Our target is a pyridoxamine 5'-phosphate oxidase family protein from Fundidesulfovibrio: MMAYCPRTEAHMPIPDDMARLILTQGSGVLSTSADDVPHASLMSYAPEPDLTYIHMATPASTRKWANLGRNPRLALLVDDRCETREGTGPTSALTVGGTHVPVLDPQEKRRILDMLVARHPRLADFLSGEGMEVIRLKPSWMLHLSGPDRINFIDLQKK

Our starting design is a minibinder of 65 residues: QFSPFSADEIVNWATVVVESYLAAGDVDKARSALLRIMDVYKGSKAEPRLKELLKAVDEIKRRQQ

Predicted complex (target, then binder):
């Protein structure tokens, strides 16, 4: 059965189940590409609470950073795999697609790094490293898969 | 609801978020962000401390009005 996600208008809030997944999880798979060559990597992230942006960081020497310099389109796949008490696999997955919005203001870069450290204190030394760059994902669509037939798509830019 | 974060980690993150908006002079954004975090973590061990943070933000907001 082809997936169908009825769209709501561009003024639609992000559905609570999607927002909750982003706001309660801490890592996901970042997809980037250049010259039709995809790249995937596991990333720790920190969201803005209103989900206007989702933040990540990476050394400037990485493939994901080089890709984003050529193509700002990216996606972040998040699931609920952190089920340590039960040992079961994830029950839902959310793909957040959008673009990288360059962070040019040093004060904003500092703020983003502080949020990442607060969310992921074990990364403090890594995030303080020389050549660290911040990724600022602006969501433009989301795709939520919560079962074999349960697919919900939203377009955050359409009416 | 499942989250990899402890109550201390949730509160620490919320505090940094709130403080960053307050430093930018936007107490309304700080409050809105905190309410969103509190809604997500309603019923968790973090909730009482998040409520104390909200009281502090509301006090700052009242002083600025």
């Amino acid at each position: 059965m082809m997936a169908y996600c009825p769209r709501t208008e561009a003024h639609m809030p992000i559905p609570d189940d999607m927002a909750r997944l982003i706001l309660t999880q801490g890592s996901g798979v970042l997809s980037t590409s250049a010259d039709d060559v995809p790249h995937a990597s596991l990333m720790s992230y920190a969201p803005e609470p209103d989900l206007t942006y989702i933040h990540m960081a990476t050394p400037a020497s990485t493939r994901k950073w080089a890709n984003l310099g050529r193509n700002p389109r990216l996606a972040l796949l998040v699931d609920d795999r952190c089920e340590t008490r039960e040992g079961t696999g994830p029950t839902s997955a959310l793909t957040v697609g959008g673009t990288h919005v360059p962070v040019l203001d040093p004060q904003e870069k500092r703020r983003i790094l502080d949020m990442l450290v607060a969310r992921h204190p074990r990364l403090a030394d890594f995030l303080s490293g020389e050549g660290m760059e911040v990724i600022r994902l602006k969501p433009s669509w989301m795709l939520h898969l919560s079962g074999p037939d349960r697919i919900n798509f939203i377009d955050l830019q359409k009416k | 609801q499942f989250s990899p974060f402890s109550a201390d980690e949730i509160v620490n993150w919320a505090t940094v978020v709130v403080e960053s908006y307050l430093a930018a002079g936007d107490v309304d954004k700080a409050r809105s962000a905190l309410l969103r975090i509190m809604d997500v973590y309603k019923g968790s061990k973090a909730e009482p401390r998040l409520k104390e943070l909200l009281k502090a933000v509301d006090e700052i907001k009242r002083r600025q009005q």

Think of the target site as three patches. Leu23, Thr24 and Gln25, with Arg20, Cys82 and Glu83 nearby, receive the binder's opening loop and the end of its second helix. The target loop from Pro47 to Asp50 meets the binder's first two helices, and a target helix running through Arg111 to Arg119 lies against the first.

All structures and outcomes here are computed, with a prediction standing in for any experiment. Each step makes a pair of mutations in the best binder so far, which we call the incumbent.

We begin with Arg36 to Ile and Tyr41 to Phe, in the second helix. Arg36 lies against the target's Leu23 and Pro49, while Tyr41 touches target Thr24 and hydrogen-bonds to the Leu23 backbone. The variant behaves as an improved binder in the prediction, and we keep both mutations. Ile36 rests on target Pro49 and Asp50, and Phe41 stays on Thr24 without the hydrogen bond. A compact hydrophobic side chain plausibly suits the proline ring, though either mutation could supply the gain.

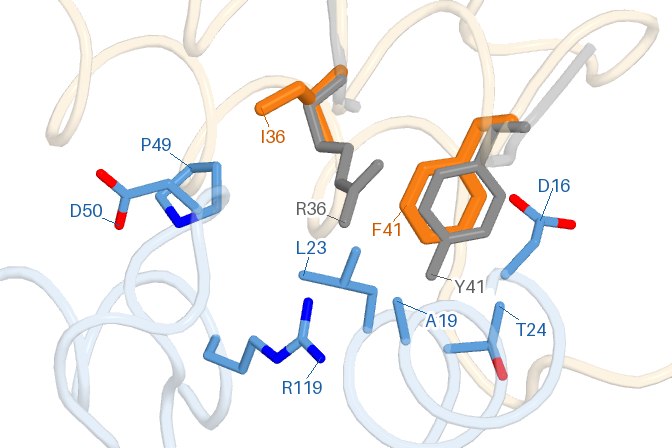
Arg36 to Ile and Tyr41 to Phe, with old side chains gray, new ones orange, and target residues, including Leu23, Thr24 and Pro49, blue. Here and below, any dashes link polar atoms that lie close in one sampled model; the text counts only contacts that most of the models share.

Next come Phe2 to Arg and Ala33 to Trp. In the opening loop, Phe2 touches target Glu83 and hydrogen-bonds through its backbone to target Gln25; in the second helix, Ala33 sits on target Pro49. The predicted effect is strongly affinity-reducing. Arg2 preserves the loop contacts, and Trp33 gains a hydrogen bond to target Asp50, but binder Tyr21 loses its bond to target Glu48. The bulky indole may crowd this patch.

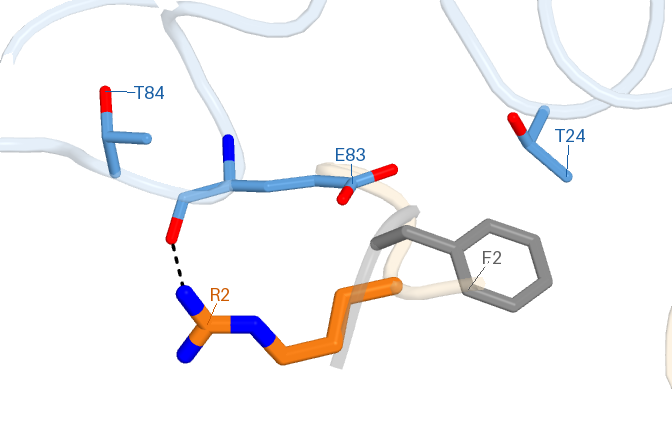
Phe2 to Arg, with target Thr24, Glu83 and Thr84.

Back on the incumbent, we try Phe2 to Leu and Ser3 to Asp. Alongside Phe2's bond to target Gln25, Ser3 bonds to the backbone of target Thr24. With these mutations, predicted affinity falls. Both bonds vanish, leaving Leu2 against target Cys82 and Asp3 just grazing it. Aspartate lacks serine's hydroxyl donor, which may help unseat the loop.

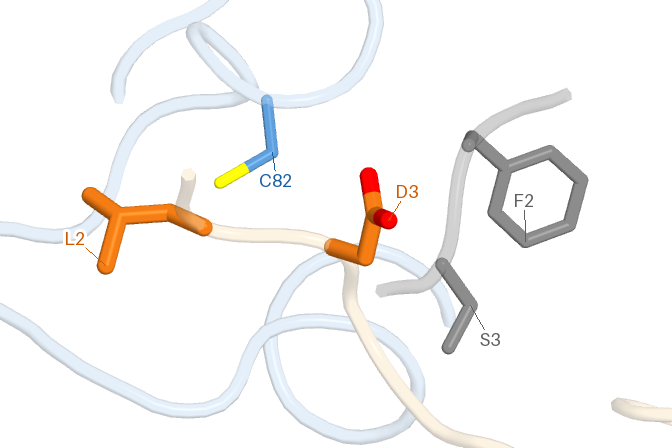
Phe2 to Leu and Ser3 to Asp near target Cys82, with the old binder laid onto the new pose.

Now take Phe5 to Trp and Ile36 to Met. The loop's Phe5 nestles among target Thr24, Gln25, Gly26, Arg119 and His120, and Ile36 touches target Pro49 and Asp50. This variant is modelled as a severely compromised binder. Met36 keeps the same partners. Trp5 bonds to the Thr24 backbone, while binder Phe2 and Ser3 lose their hydrogen bonds, suggesting that the larger ring displaces its neighbours.

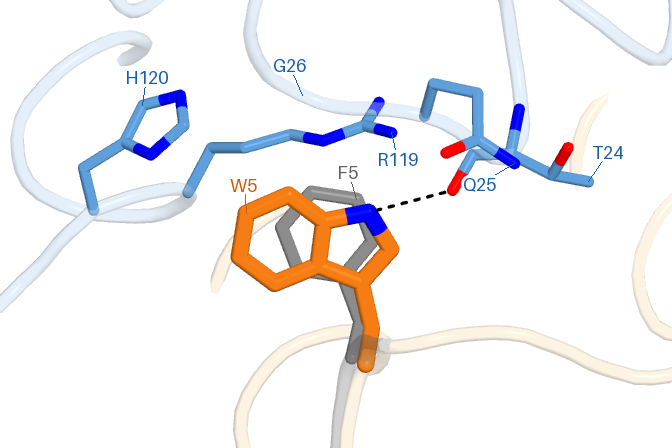
Phe5 to Trp among target Thr24, Gly26 and Arg119.

In the first helix, we change Asn12 to Val and Trp13 to Glu. Asn12 only brushes target Ala118, whereas Trp13 spans the target's Pro47, Pro49, Ala118 and Arg119. The computation marks the pair as sharply affinity-reducing. No reliable bound arrangement emerges, so we cannot read new contacts. Putting a charge where a broad aromatic ring bridged two patches is a likely cause.

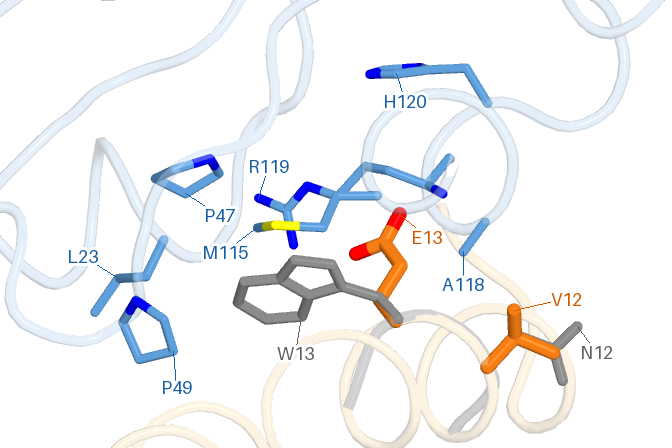
Trp13 to Glu and Asn12 to Val, laid onto the earlier design's pose, with target Pro47, Pro49, Ala118 and Arg119.

What about Gln1 to Ser and Ser3 to Pro? Gln1 skims target Glu83, and Ser3 holds the backbone of target Thr24. With this pair, expected affinity drops. Ser1 finds no lasting partner, Pro3 hardly reaches target Cys82, and binder Phe2 loses its bond to target Gln25. Like aspartate, proline cannot replace the serine hydroxyl, and it may also constrain the loop.

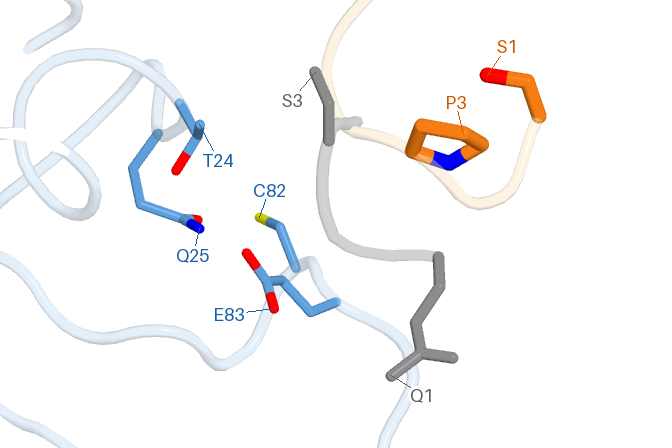
Ser3 to Pro and Gln1 to Ser, with target Thr24, Gln25, Cys82 and Glu83.

The next step pairs Ala33 to Lys with Asp39 to Phe, in the second helix. Ala33 faces target Pro49; Asp39 forms a salt bridge with target Arg20, close to the like charge of target Asp16. The variant behaves as a much poorer binder in the model. Lys33 gains a salt bridge to target Asp50, but Phe39 gives up the one to Arg20 and makes little contact. That loss, crowding at position 33, or both could be responsible.

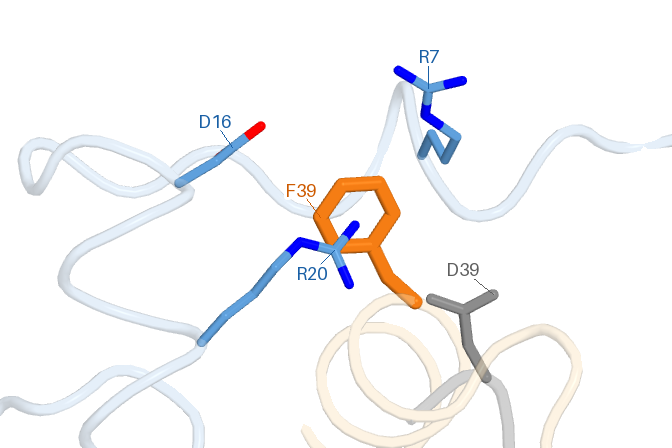
Asp39 to Phe, with target Arg7, Asp16 and Arg20.

Consider Phe2 to Tyr and Val17 to Phe. Phe2 lies on target Glu83, and Val17, in the first helix, on target Pro49. The predicted verdict is heavily affinity-reducing. Tyr2 keeps its backbone bond but moves onto target Cys82. Phe17 spreads over target Glu48, Pro49 and Met115, while binder Ser20 leaves target Arg111. Perhaps the added bulk props the helix away from the surface.

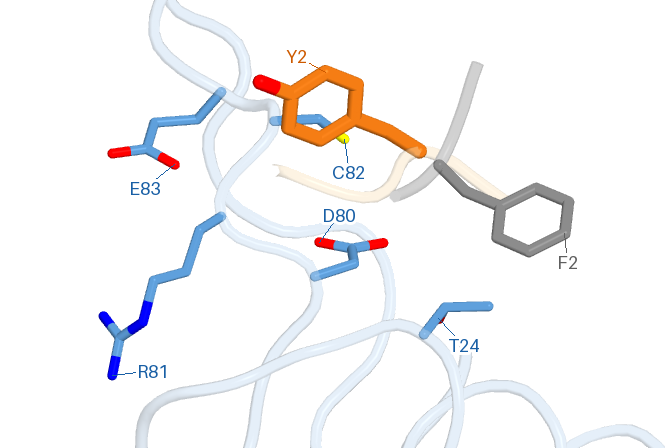
Phe2 to Tyr, with target Arg81, Cys82 and Glu83.

We turn to Trp13 to Tyr and Ser32 to Arg. Trp13 bridges the target's proline-bearing loop and its helix; Ser32, in the second helix, has no stable target contact. With these mutations, predicted affinity rises, and both join the incumbent. Tyr13 still lies against target Pro47 and Arg119, and adds a hydrogen bond to the Pro47 backbone. An aromatic ring with a well-placed donor is the likelier explanation, although Arg32 could contribute without any steady contact.

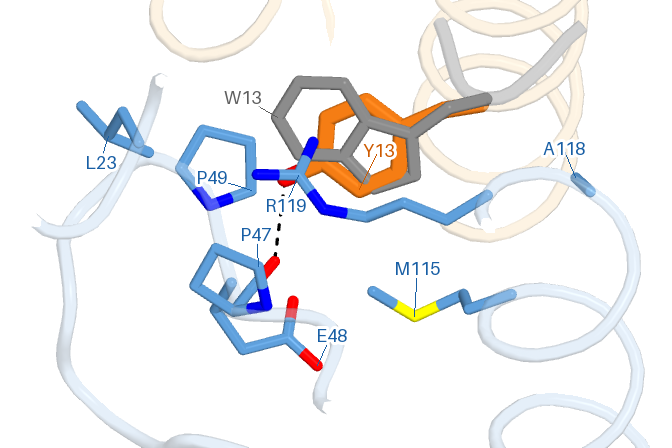
Trp13 to Tyr, with target Pro47, Pro49 and Arg119.

On that new background come Asn12 to Asp and Val16 to Thr. Asn12 touches target Ala118, and Val16 covers target Asp114, Met115 and Ala118. The variant is predicted to bind about as well as the incumbent, which stays. Asp12 draws back a little, Thr16 keeps valine's partners, and binder Gln1 picks up target Thr24. Threonine's similar shape probably preserves the fit.

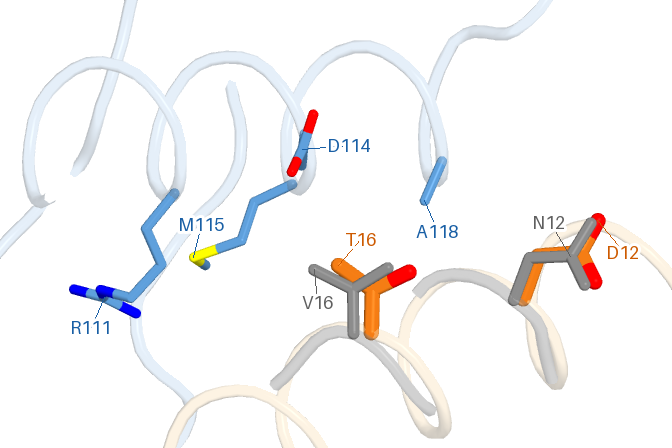
Val16 to Thr and Asn12 to Asp, with target Asp114, Met115 and Ala118.

Now we change Ala33 to Phe and Val40 to Gln. These second-helix residues rest on target Pro49 and Leu23, respectively. Here computed affinity falls steeply. The model cannot place the binder with confidence, so contacts offer no explanation. Bulk at position 33 is again a suspect, as is a polar amide facing leucine.

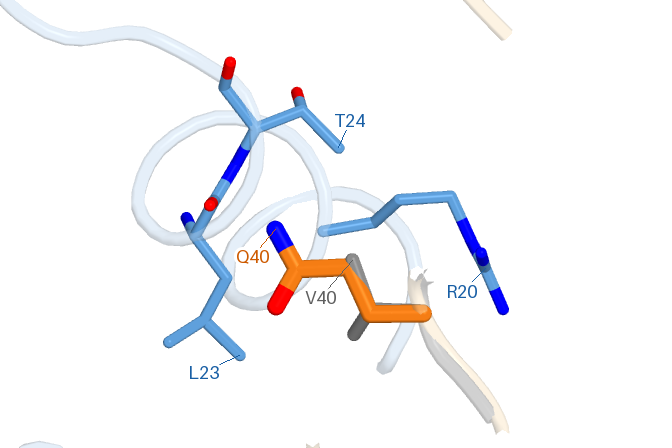
Val40 to Gln, laid onto the earlier design's pose, with target Arg20, Leu23 and Thr24.

Then come Pro4 to Thr and Ser20 to Gln. The loop's Pro4 meets target Gln25, and the first helix's Ser20 meets target Arg111. The prediction is roughly affinity-neutral, and neither is kept. Thr4 hydrogen-bonds to Gln25, and Gln20 to Arg111's side chain and backbone. However, binder Phe2 and Ser3 lose their bonds, so gains and losses may cancel.

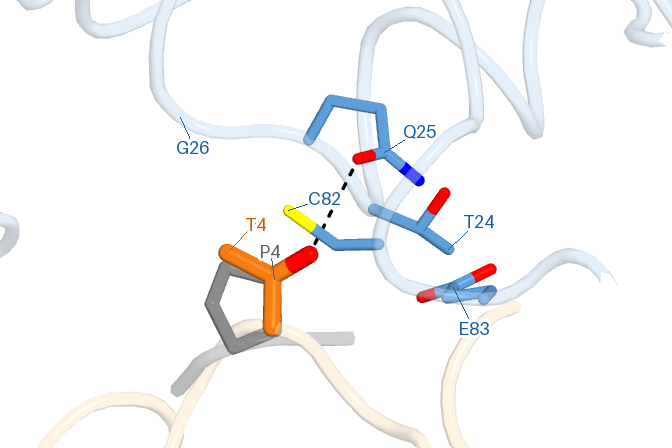
Pro4 to Thr, with target Thr24, Gln25 and Gly26.

Our next pair is Phe5 to Leu and Leu35 to Arg. Phe5 reaches from target Thr24 across to Arg119 and His120, while Leu35, in the second helix, has no regular target partner. The variant is modelled as a better binder and becomes the incumbent. Leu5 retains only Arg119, and Arg35 makes no lasting contact, so the contacts do not explain the gain. A smaller residue may ease the loop's fit, or the added charge may help indirectly.

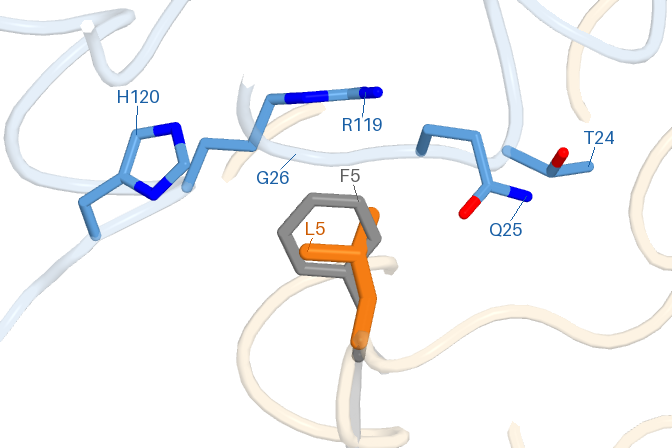
Phe5 to Leu, with target Thr24, Gln25, Arg119 and His120.

We revisit Phe2 to Leu, now with Glu47 to Asp in the binder's third helix. Phe2 still engages target Gln25 and Glu83; Glu47 has no consistent target contact. The pair is computed to be affinity-reducing. Asp47 stays out of the interface, while Leu2 loses the backbone bond and merely brushes target Arg81 and Cys82. Both Leu2 variants lose that bond, which points toward the leucine.

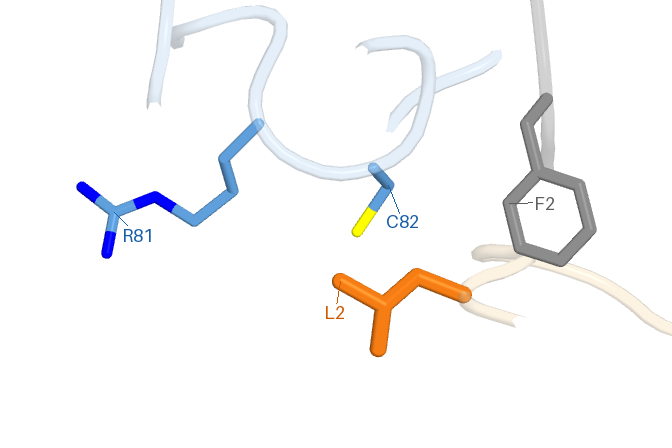
Phe2 to Leu near target Arg81 and Cys82, with the old binder laid onto the new pose.

Take Val16 to Ile and Arg35 to Glu. Val16 sits on target Asp114 and Met115, and Arg35 has no steady partner. With these mutations, modelled affinity declines. Neither position changes partners, but binder Tyr13 loses its packing against target Pro47. The larger isoleucine may nudge the helix, or the charge reversal may act at a distance.

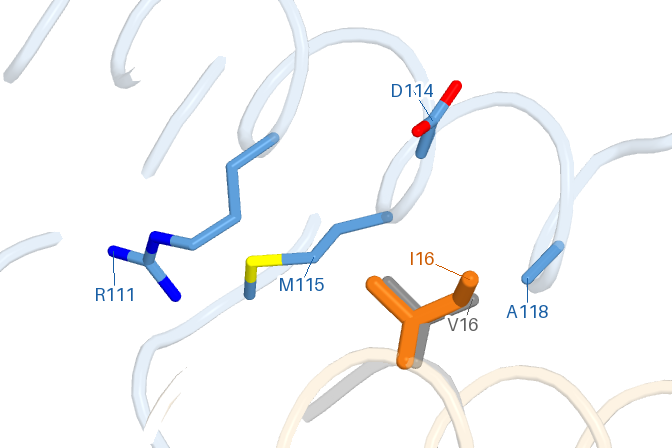
Val16 to Ile, with target Arg111, Asp114, Met115 and Ala118.

Now consider Asp39 to Asn and Phe41 to Leu. In this incumbent, Asp39 only grazes target Arg20, and Phe41 rests on target Thr24. The variant is predicted to be a badly compromised binder. Both new residues make only glancing contact, and the binder shifts, finding new partners but losing the hydrogen bonds of Phe2 and Ser3. The ring at position 41 may help set the binder's orientation, though the lost charge could matter too.

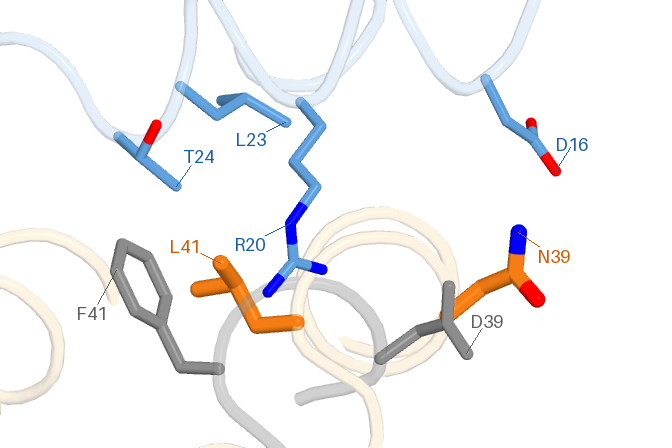
Phe41 to Leu and Asp39 to Asn, with target Asp16, Arg20, Leu23 and Thr24.

The best design therefore carries Phe5 to Leu, Trp13 to Tyr, Ser32 to Arg, Leu35 to Arg, Arg36 to Ile and Tyr41 to Phe. It is predicted to be far better than the start, with a confidently modelled interface.

Here is its sequence: QFSPLSADEIVNYATVVVESYLAAGDVDKARRALRIIMDVFKGSKAEPRLKELLKAVDEIKRRQQ

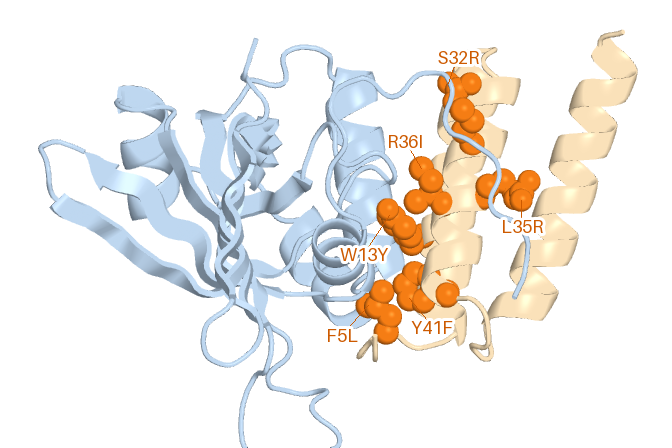
The final complex, with the target pale blue, the binder pale orange, and side chains that differ from the start as orange spheres.

So what does this target want? Because mutations came in pairs, each preference is an inference. In the binder's opening loop, the predictions favor Phe2 and Ser3, hydrogen-bonded to target Gln25 and Thr24, and a moderately sized hydrophobic residue such as leucine at position 5. In the first helix, they favor tyrosine at 13, bonding to target Pro47's backbone, compact side chains at 16 and 17, and Tyr21 reaching target Glu48. In the second, they favor Ala33, Ile36 and Ile37 around target Pro49, Val40 on target Leu23 and an aromatic ring at 41 on target Thr24, with arginines at 32 and 35 welcome outside the interface.

The predictions argue against large residues at binder positions 17 and 33, tryptophan at 5, a negative charge at 13, and changes that loosen the opening loop. Above all, they favor keeping the fit across all three patches, since a new hydrogen bond or salt bridge offers little when existing contacts are lost along the way.